Interviewer: The binder covers a mostly helical, lysine-rich surface and a neighbouring loop on a DUF4406 domain-containing protein from Flavobacterium.

The target sequence is: MNQTIYIAGKVTGELPEPTTDKFKKKQIELEGKGFDVVNPIEVVNNVNENWHTAMEMCLQALESCDAIFMVPCYVDSKGAKVELKRAKEMGIQIYYNLKEII

The starting minibinder, 90 residues long, is: SKKKEKLFEKTEKGSDLAVDLMIMSEDPKDEKEGDDLLSALGRLLVIFYELGGDNVPDKIFKKIKKSYKKEEKLVKKAEKIVKAKLKANQ

Here is the predicted structure of the unmutated complex.
Amino acid sequence: MNQTIYIAGKVTGELPEPTTDKFKKKQIELEGKGFDVVNPIEVVNNVNENWHTAMEMCLQALESCDAIFMVPCYVDSKGAKVELKRAKEMGIQIYYNLKEII
Amino acid sequence: SKKKEKLFEKTEKGSDLAVDLMIMSEDPKDEKEGDDLLSALGRLLVIFYELGGDNVPDKIFKKIKKSYKKEEKLVKKAEKIVKAKLKANQ
């Protein structure tokens, strides 16, 4: 059975189309590595959603994942850092680049 | 080289300490310092990962080393705080 991986990166304050494309591209790459992917843009499905509500929905989705992938833009994202903090508390696998995935 | 590998490992450890400081701190000042440290060291790690870990060119390595040195006091502070909190949770 496939492991499930969450994509963490900067969504809030970004242009929707470039951001959606970035996350979709990463999703395709991870699916190619054999993962089922949780894409936060699809989890929230409303670009105007309140930040706290969106964050709660994403953290709930992360709770069911086996791993998290940190997109490099995470360094500028409060939400992605919260997700990283949660992932470390959960003890799940944390990836920072595709080379780490065998 | 061994110098590049050691800096890469220190940067990874510092990043982990930054996350731990954010998790364990009840003090908003310490949480903010952890957040800032995570951002600063994360930017260095992204460069290491993109350029092949410990295979980064010497010019880039010197820049990373200089940037890491700016954060070194905070890394040590974070380590102290995290160790103290781990002992308090025995």
């Amino acid at each position: 059975m496939n492991q499930t991986i969450y994509i963490a990166g900067k969504v809030t304050g970004e242009l929707p189309e470039p951001t959606t494309d970035k996350f979709k591209k990463k999703q395709i790459e991870l699916e190619g590595k054999g993962f089922d992917v949780v894409n936060p843009i699809e989890v929230v499905n409303n670009v105007n959603e309140n930040w706290h509500t969106a964050m709660e929905m994403c953290l709930q989705a992360l709770e069911s994942c086996d791993a998290i992938f940190m997109v490099p833009c995470y360094v500028d994202s409060k939400g992605a850092k919260v997700e990283l903090k949660r992932a470390k508390e959960m003890g799940i696998q944390i990836y920072y680049n595709l080379k780490e995935i065998i | 080289s061994k110098k590049k590998e050691k800096l890469f490992e220190k940067t990874e450890k510092g990043s982990d300490l930054a996350v731990d400081l954010m998790i364990m701190s009840e003090d908003p000042k310490d949480e903010k310092e952890g957040d800032d440290l995570l951002s600063a060291l994360g930017r260095l790690l992204v460069i290491f990962y993109e350029l092949g870990g410990d295979n980064v060119p010497d010019k880039i390595f010197k820049k990373i080393k200089k940037s890491y040195k700016k954060e070194e006091k905070l890394v040590k502070k974070a380590e102290k705080i995290v160790k103290a909190k781990l002992k308090a949770n025995q």

How do they meet?

Designer: On binder helix 1, D16, V19, D20 and I23 gather around target K88. On helix 2, D35, L38 and S39 meet target K81, R43 pairs with target D76, V46 rests on target P72, and Y49 lies against the target loop at Y96 and N97. Every structure here, and every gain, loss or tie, is computed rather than measured.

Interviewer: Each trial alters the best design so far, the template. Is V19I favourable or unfavourable for binding?

Designer: Neither; it looks neutral in the prediction. Valine on binder helix 1 lies against target L84 and K88, and isoleucine touches the same residues. The extra carbon finds no new partner, and the template stays.

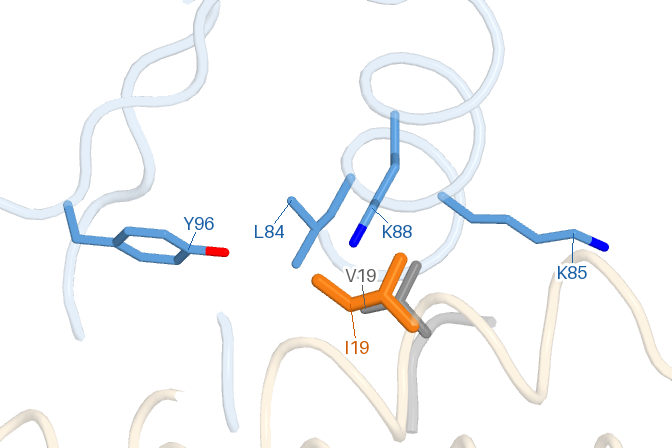
V19I near target L84, K85, K88 and Y96, with the old side chain gray, the new one orange and target residues blue. Only one of the repeated predictions is pictured each time, with dashes for its possible hydrogen bonds; a bond that most other predictions lack is treated as absent in the text.

Interviewer: Should G52Y be avoided?

Designer: Yes, predicted binding drops sharply. G52 sits in a binder loop with no lasting target contact, and with tyrosine the binder cannot be placed reliably. Lost contacts don't explain this; perhaps the loop needs a backbone shape that glycine adopts easily.

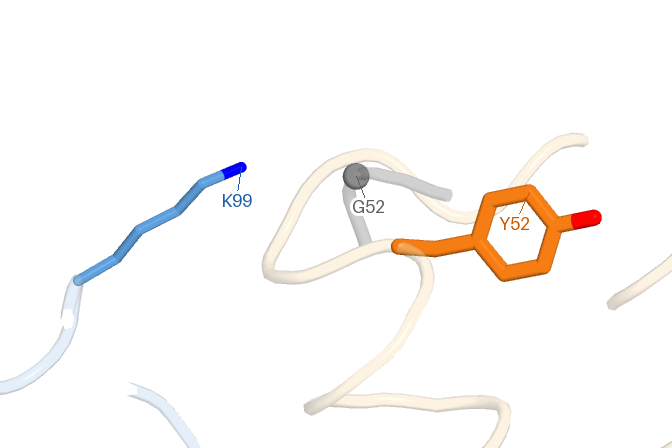
G52Y with target K99.

Interviewer: True or false: I23M would cost the binder some of its binding.

Designer: True, and the predicted loss is large. I23 on helix 1 nestles against target K85, K88 and E89, whereas the methionine variant has no dependable docking position. A compact, branched side chain may brace this spot better than a flexible one.

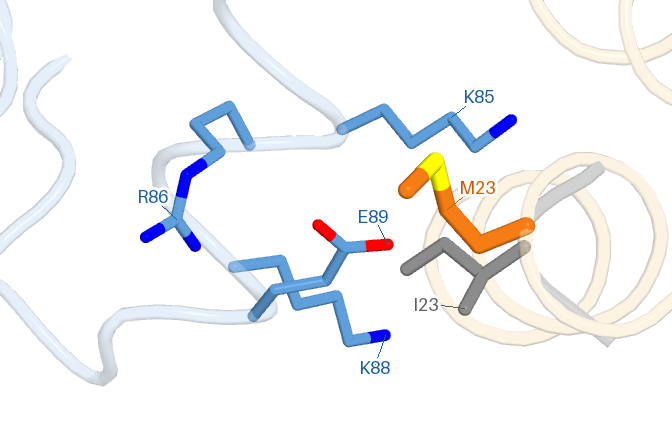
I23M, laid onto the earlier design's pose, beside target K85, R86, K88 and E89.

Interviewer: Is it true that L38S would leave binding unaffected?

Designer: No, predicted binding rises greatly. Leucine on helix 2 presses against target K81 and L84; serine still touches K81 and also hydrogen-bonds to it. The binder shifts, with its V19 moving off target L84 and K88 onto K81, and its D20 trading a salt bridge with K88 for one with K85. A small polar residue probably gives K81 both room and a partner for its charged tip. This becomes the template.

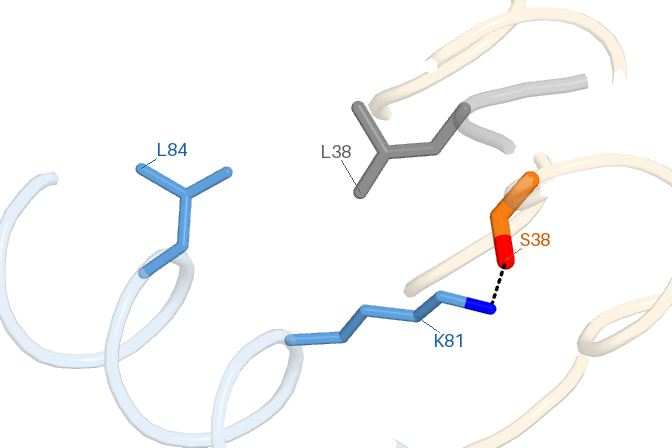
L38S beside target K81 and L84.

Interviewer: Sort G53V into one of three bins: stronger binder, weaker binder, or no change.

Designer: Stronger binder, as modelled. Neither residue at this binder loop position holds a steady contact with the target, and binder D16 stops leaning on target K88, so the contacts don't explain the gain. V53 joins S38 in the template.

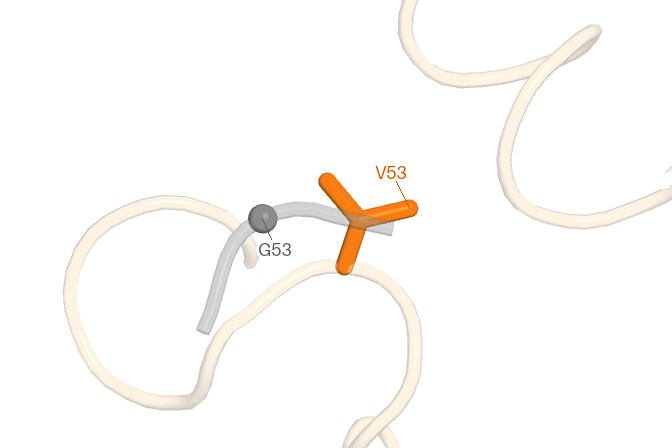
G53V, with no target residue close enough to be drawn.

Interviewer: Is D35E together with E50K favourable or unfavourable?

Designer: Neither; the pair is computed to be neutral. Both lie on helix 2. Glutamate at 35 keeps a backbone hydrogen bond with target K81 but loses aspartate's salt bridge to it and the contact with K78. Binder E50 only grazes target P72, Y96 and N97, while lysine makes a backbone hydrogen bond with N97. The swaps may offset each other or both matter little, and neither is kept.

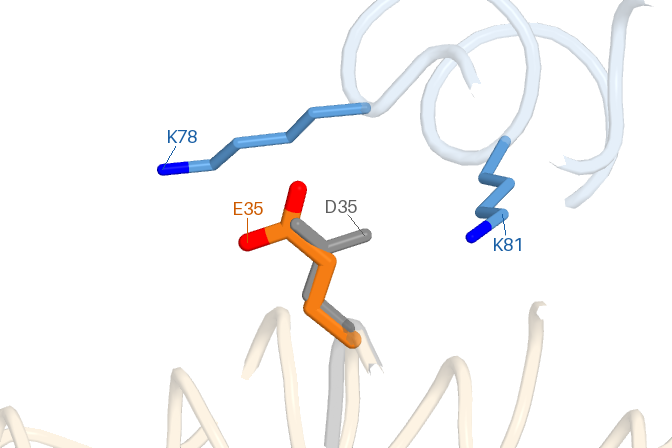
D35E beside target K78 and K81.

Interviewer: Should S38Q be avoided?

Designer: Yes, binding is expected to drop. Glutamine touches and hydrogen-bonds to target K81 as serine does, and even adds a hydrogen bond to target Y74. The contacts alone don't account for the loss, though a longer side chain may fit poorly here, as leucine seems to. S38 stays.

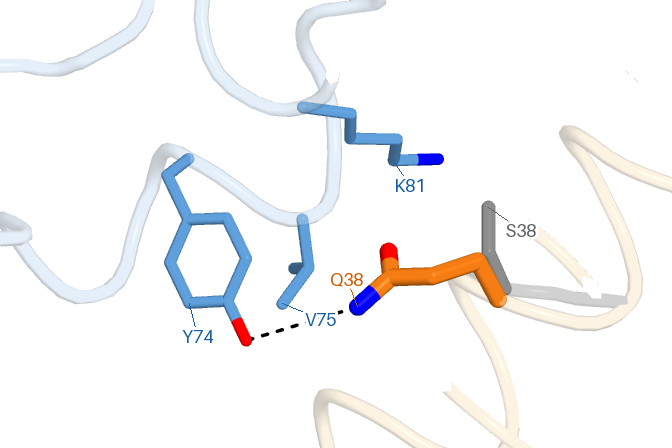
S38Q among target Y74, V75 and K81.

Interviewer: True or false: D20P with Y49T would cost some binding.

Designer: True, much of the predicted binding is lost. In the template, binder D20 forms a salt bridge with target K85, while Y49 lies on target Y96 and makes a backbone hydrogen bond with N97. The variant has no trustworthy placement. Proline removes a charge and may distort helix 1, and threonine may be too short for the target loop, but the blame cannot be divided.

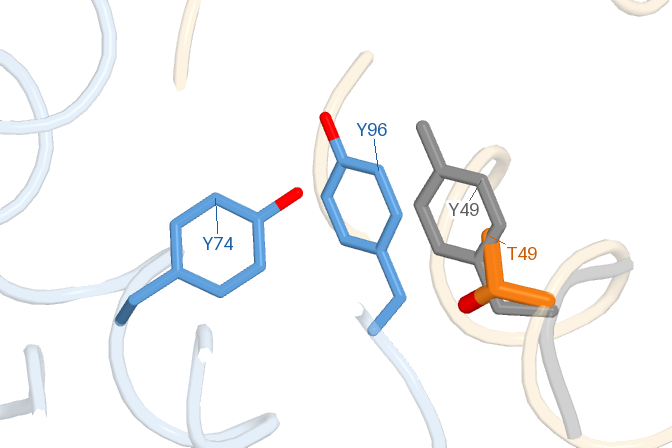
Y49T beside target Y74 and Y96.

Interviewer: Would Y49L alone leave binding unaffected?

Designer: No, modelled binding falls. Leucine still rests on target Y96, but the backbone hydrogen bond with N97 goes, and a renewed contact between binder D16 and target K88 doesn't make up the difference. Hydrophobic contact alone seems insufficient at 49, and the template keeps tyrosine.

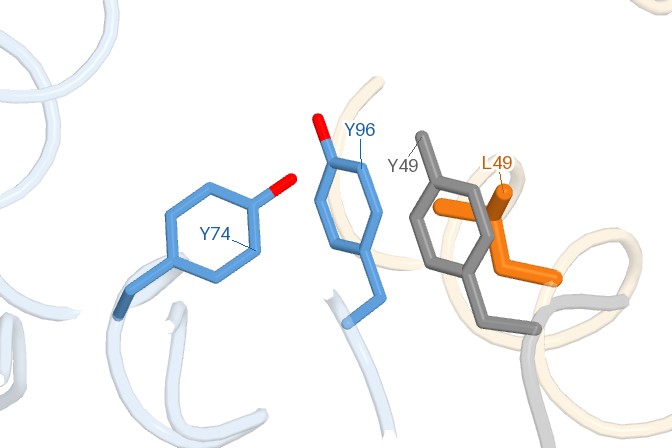
Y49L beside target Y74 and Y96.

Interviewer: Which bin takes E50D: stronger, weaker, or no change?

Designer: No change is predicted. Glutamate brushes target P72, Y96 and N97, and the shorter aspartate brushes N97 and K99. The length of an acid probably matters little at this fringe of the interface, and the swap is left out.

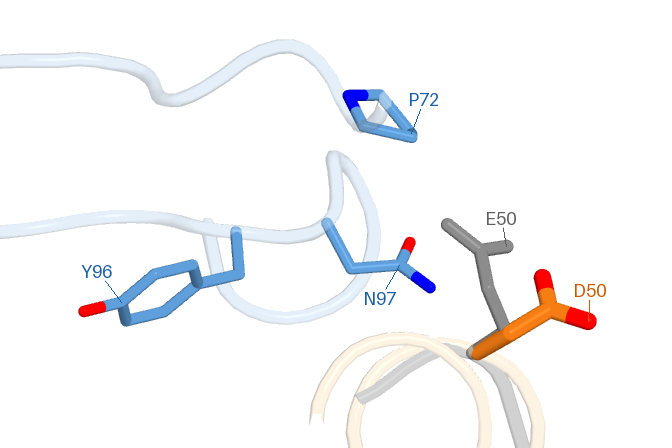
E50D near target P72, Y96 and N97.

Interviewer: Is S39Y favourable or unfavourable?

Designer: Unfavourable, by the prediction. Serine on helix 2 hydrogen-bonds to target K81 and to the backbone of V75. Tyrosine replaces those bonds with contact against V75 and D76, and binder R43 loses its salt bridge to D76. The ring probably crowds a site suited to a small hydroxyl group, so S39 remains.

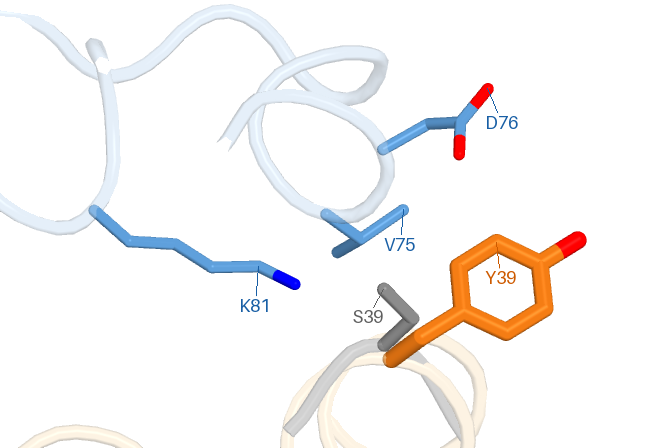
S39Y among target V75, D76 and K81.

Interviewer: Should the combination of V19M and Y49R be avoided?

Designer: No, it boosts predicted binding. Valine at 19 touches target K81 and K85, and methionine reaches L84 as well. Arginine at 49 stays against target Y96, giving up the backbone hydrogen bond with N97 for a hydrogen bond to Y74. Elsewhere, binder D16 gains a salt bridge with target K85, and D35 loses touch with target K78. Neither swap can be credited alone, and both enter the template.

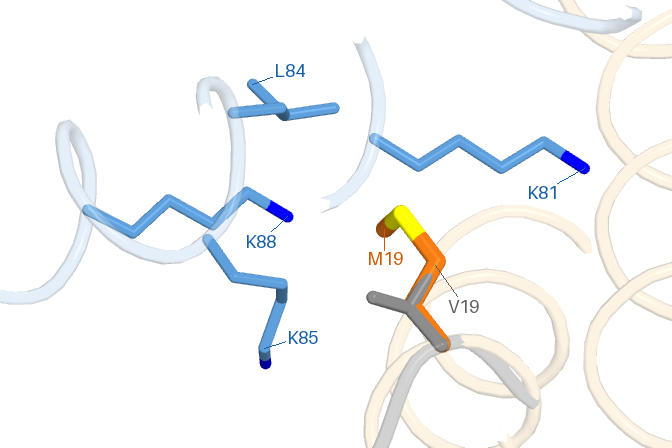
V19M among target K81, L84, K85 and K88.

Interviewer: True or false: D35V with E50R would cost some binding.

Designer: True, and the computed loss is large. Valine keeps the backbone hydrogen bond with target K81 but cannot form the salt bridge. Arginine at 50 turns a glancing contact with target K99 into a backbone hydrogen bond. The binder shifts, losing the salt bridge from its D16 to target K85 and the contact of its V46 with P72. Taking a polar partner from K81 may hurt, as may adding positive charge near K99. Neither swap is kept.

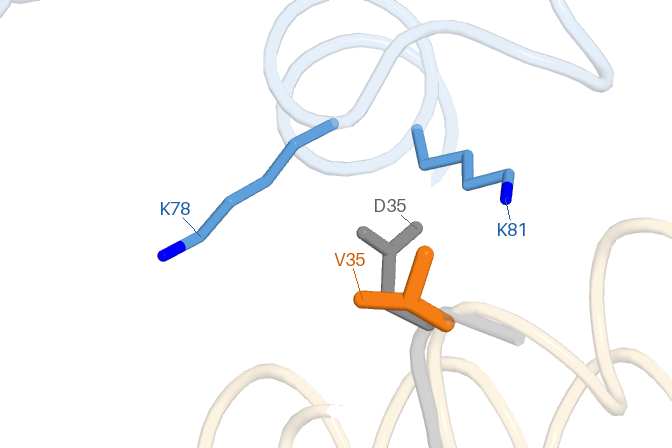
D35V beside target K78 and K81.

Interviewer: Is it true that M19I with D35N would leave binding unaffected?

Designer: Yes, predicted binding is essentially unaffected. Isoleucine touches only target K81, letting go of L84 and K85, and binder D16 loses its salt bridge to K85. Asparagine at 35 keeps the backbone bond, replaces the salt bridge to target K81 with a hydrogen bond, and touches K78. This suggests that an uncharged polar residue can serve at 35, at least in this pairing. The template stands.

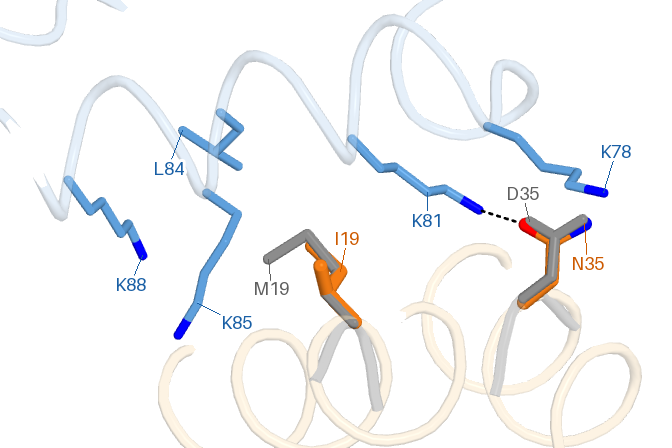
M19I and D35N with target K78, K81, L84, K85 and K88.

Interviewer: Sort R49W: stronger binder, weaker binder, or no change.

Designer: No change, as computed. Tryptophan gives up arginine's hydrogen bond to target Y74 but lies against both Y74 and Y96 and restores the backbone hydrogen bond with N97. Binder D35 also regains contact with target K78. These look like comparable ways of covering the patch, and R49 stays.

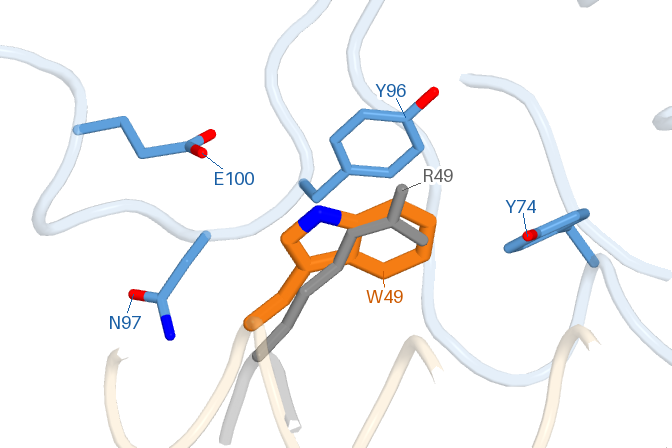
R49W among target Y74, Y96, N97 and E100.

Interviewer: Is E31D with S38E favourable or unfavourable?

Designer: Unfavourable for predicted binding. At 31 on helix 2, either acid forms a salt bridge with target K78. Glutamate at 38 touches target K81 but, despite its opposite charge, loses serine's hydrogen bond. Binder M19 slips from target K81 toward K88, D16 loses its salt bridge with K85, and R49 its hydrogen bond to Y74. Bulk at 38 is a plausible cause, although this trial doesn't isolate it. The template is unchanged.

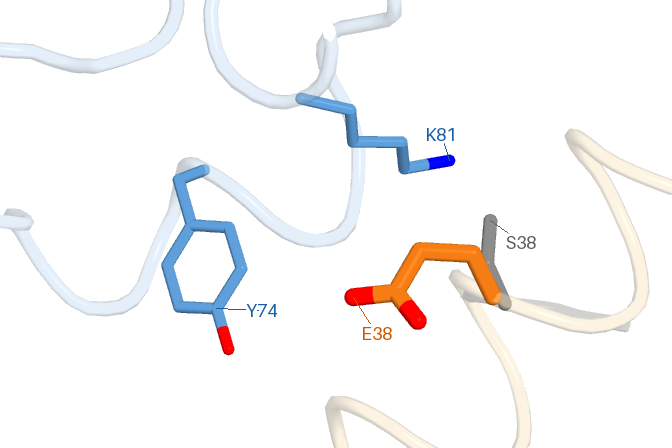
S38E beside target Y74 and K81.

Interviewer: Which design comes out best overall?

Designer: The one carrying V19M, L38S, Y49R and G53V. It is predicted to bind far better than the start, and its interface is modelled with confidence.

Its sequence is: SKKKEKLFEKTEKGSDLAMDLMIMSEDPKDEKEGDDLSSALGRLLVIFRELGVDNVPDKIFKKIKKSYKKEEKLVKKAEKIVKAKLKANQ

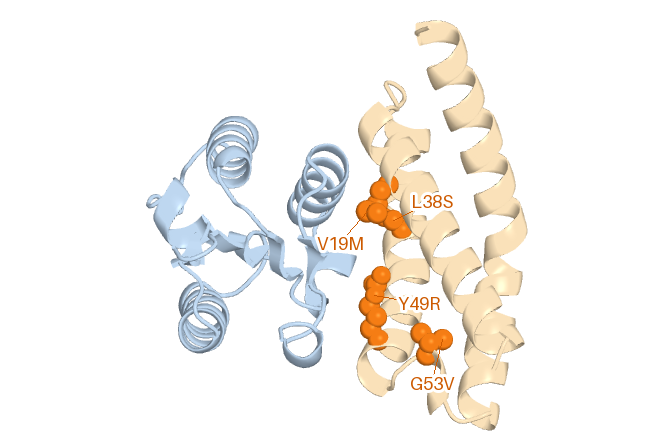
The whole final complex, with the target pale blue, the binder pale orange and the side chains that differ from the start as orange spheres.

Interviewer: What does this target want from a binder?

Designer: The predictions favour surrounding target K81 with well-fitted polar groups: small serines at binder positions 38 and 39, and probably a polar residue at 35, where glutamate and asparagine can each replace aspartate in paired swaps. Around that centre, binder acids meet the other lysines, with D16 at target K85 and K88, D20 at K85, and E31 at K78, while binder R43 pairs with target D76.

Hydrophobic contact comes from binder M19, M22 and I23 along the target helix from K78 to K85, and from V46 on target P72. Position 49 appears to need a large side chain that covers target Y96 while allowing a hydrogen bond nearby, as tyrosine, arginine and tryptophan do. Valine is favoured at 53, for reasons the contacts leave open.

The predictions argue against longer side chains at 38, tyrosine at 39 or 52, methionine at 23 and leucine at 49. They also strongly disfavour D20P with Y49T and D35V with E50R, judged only as pairs.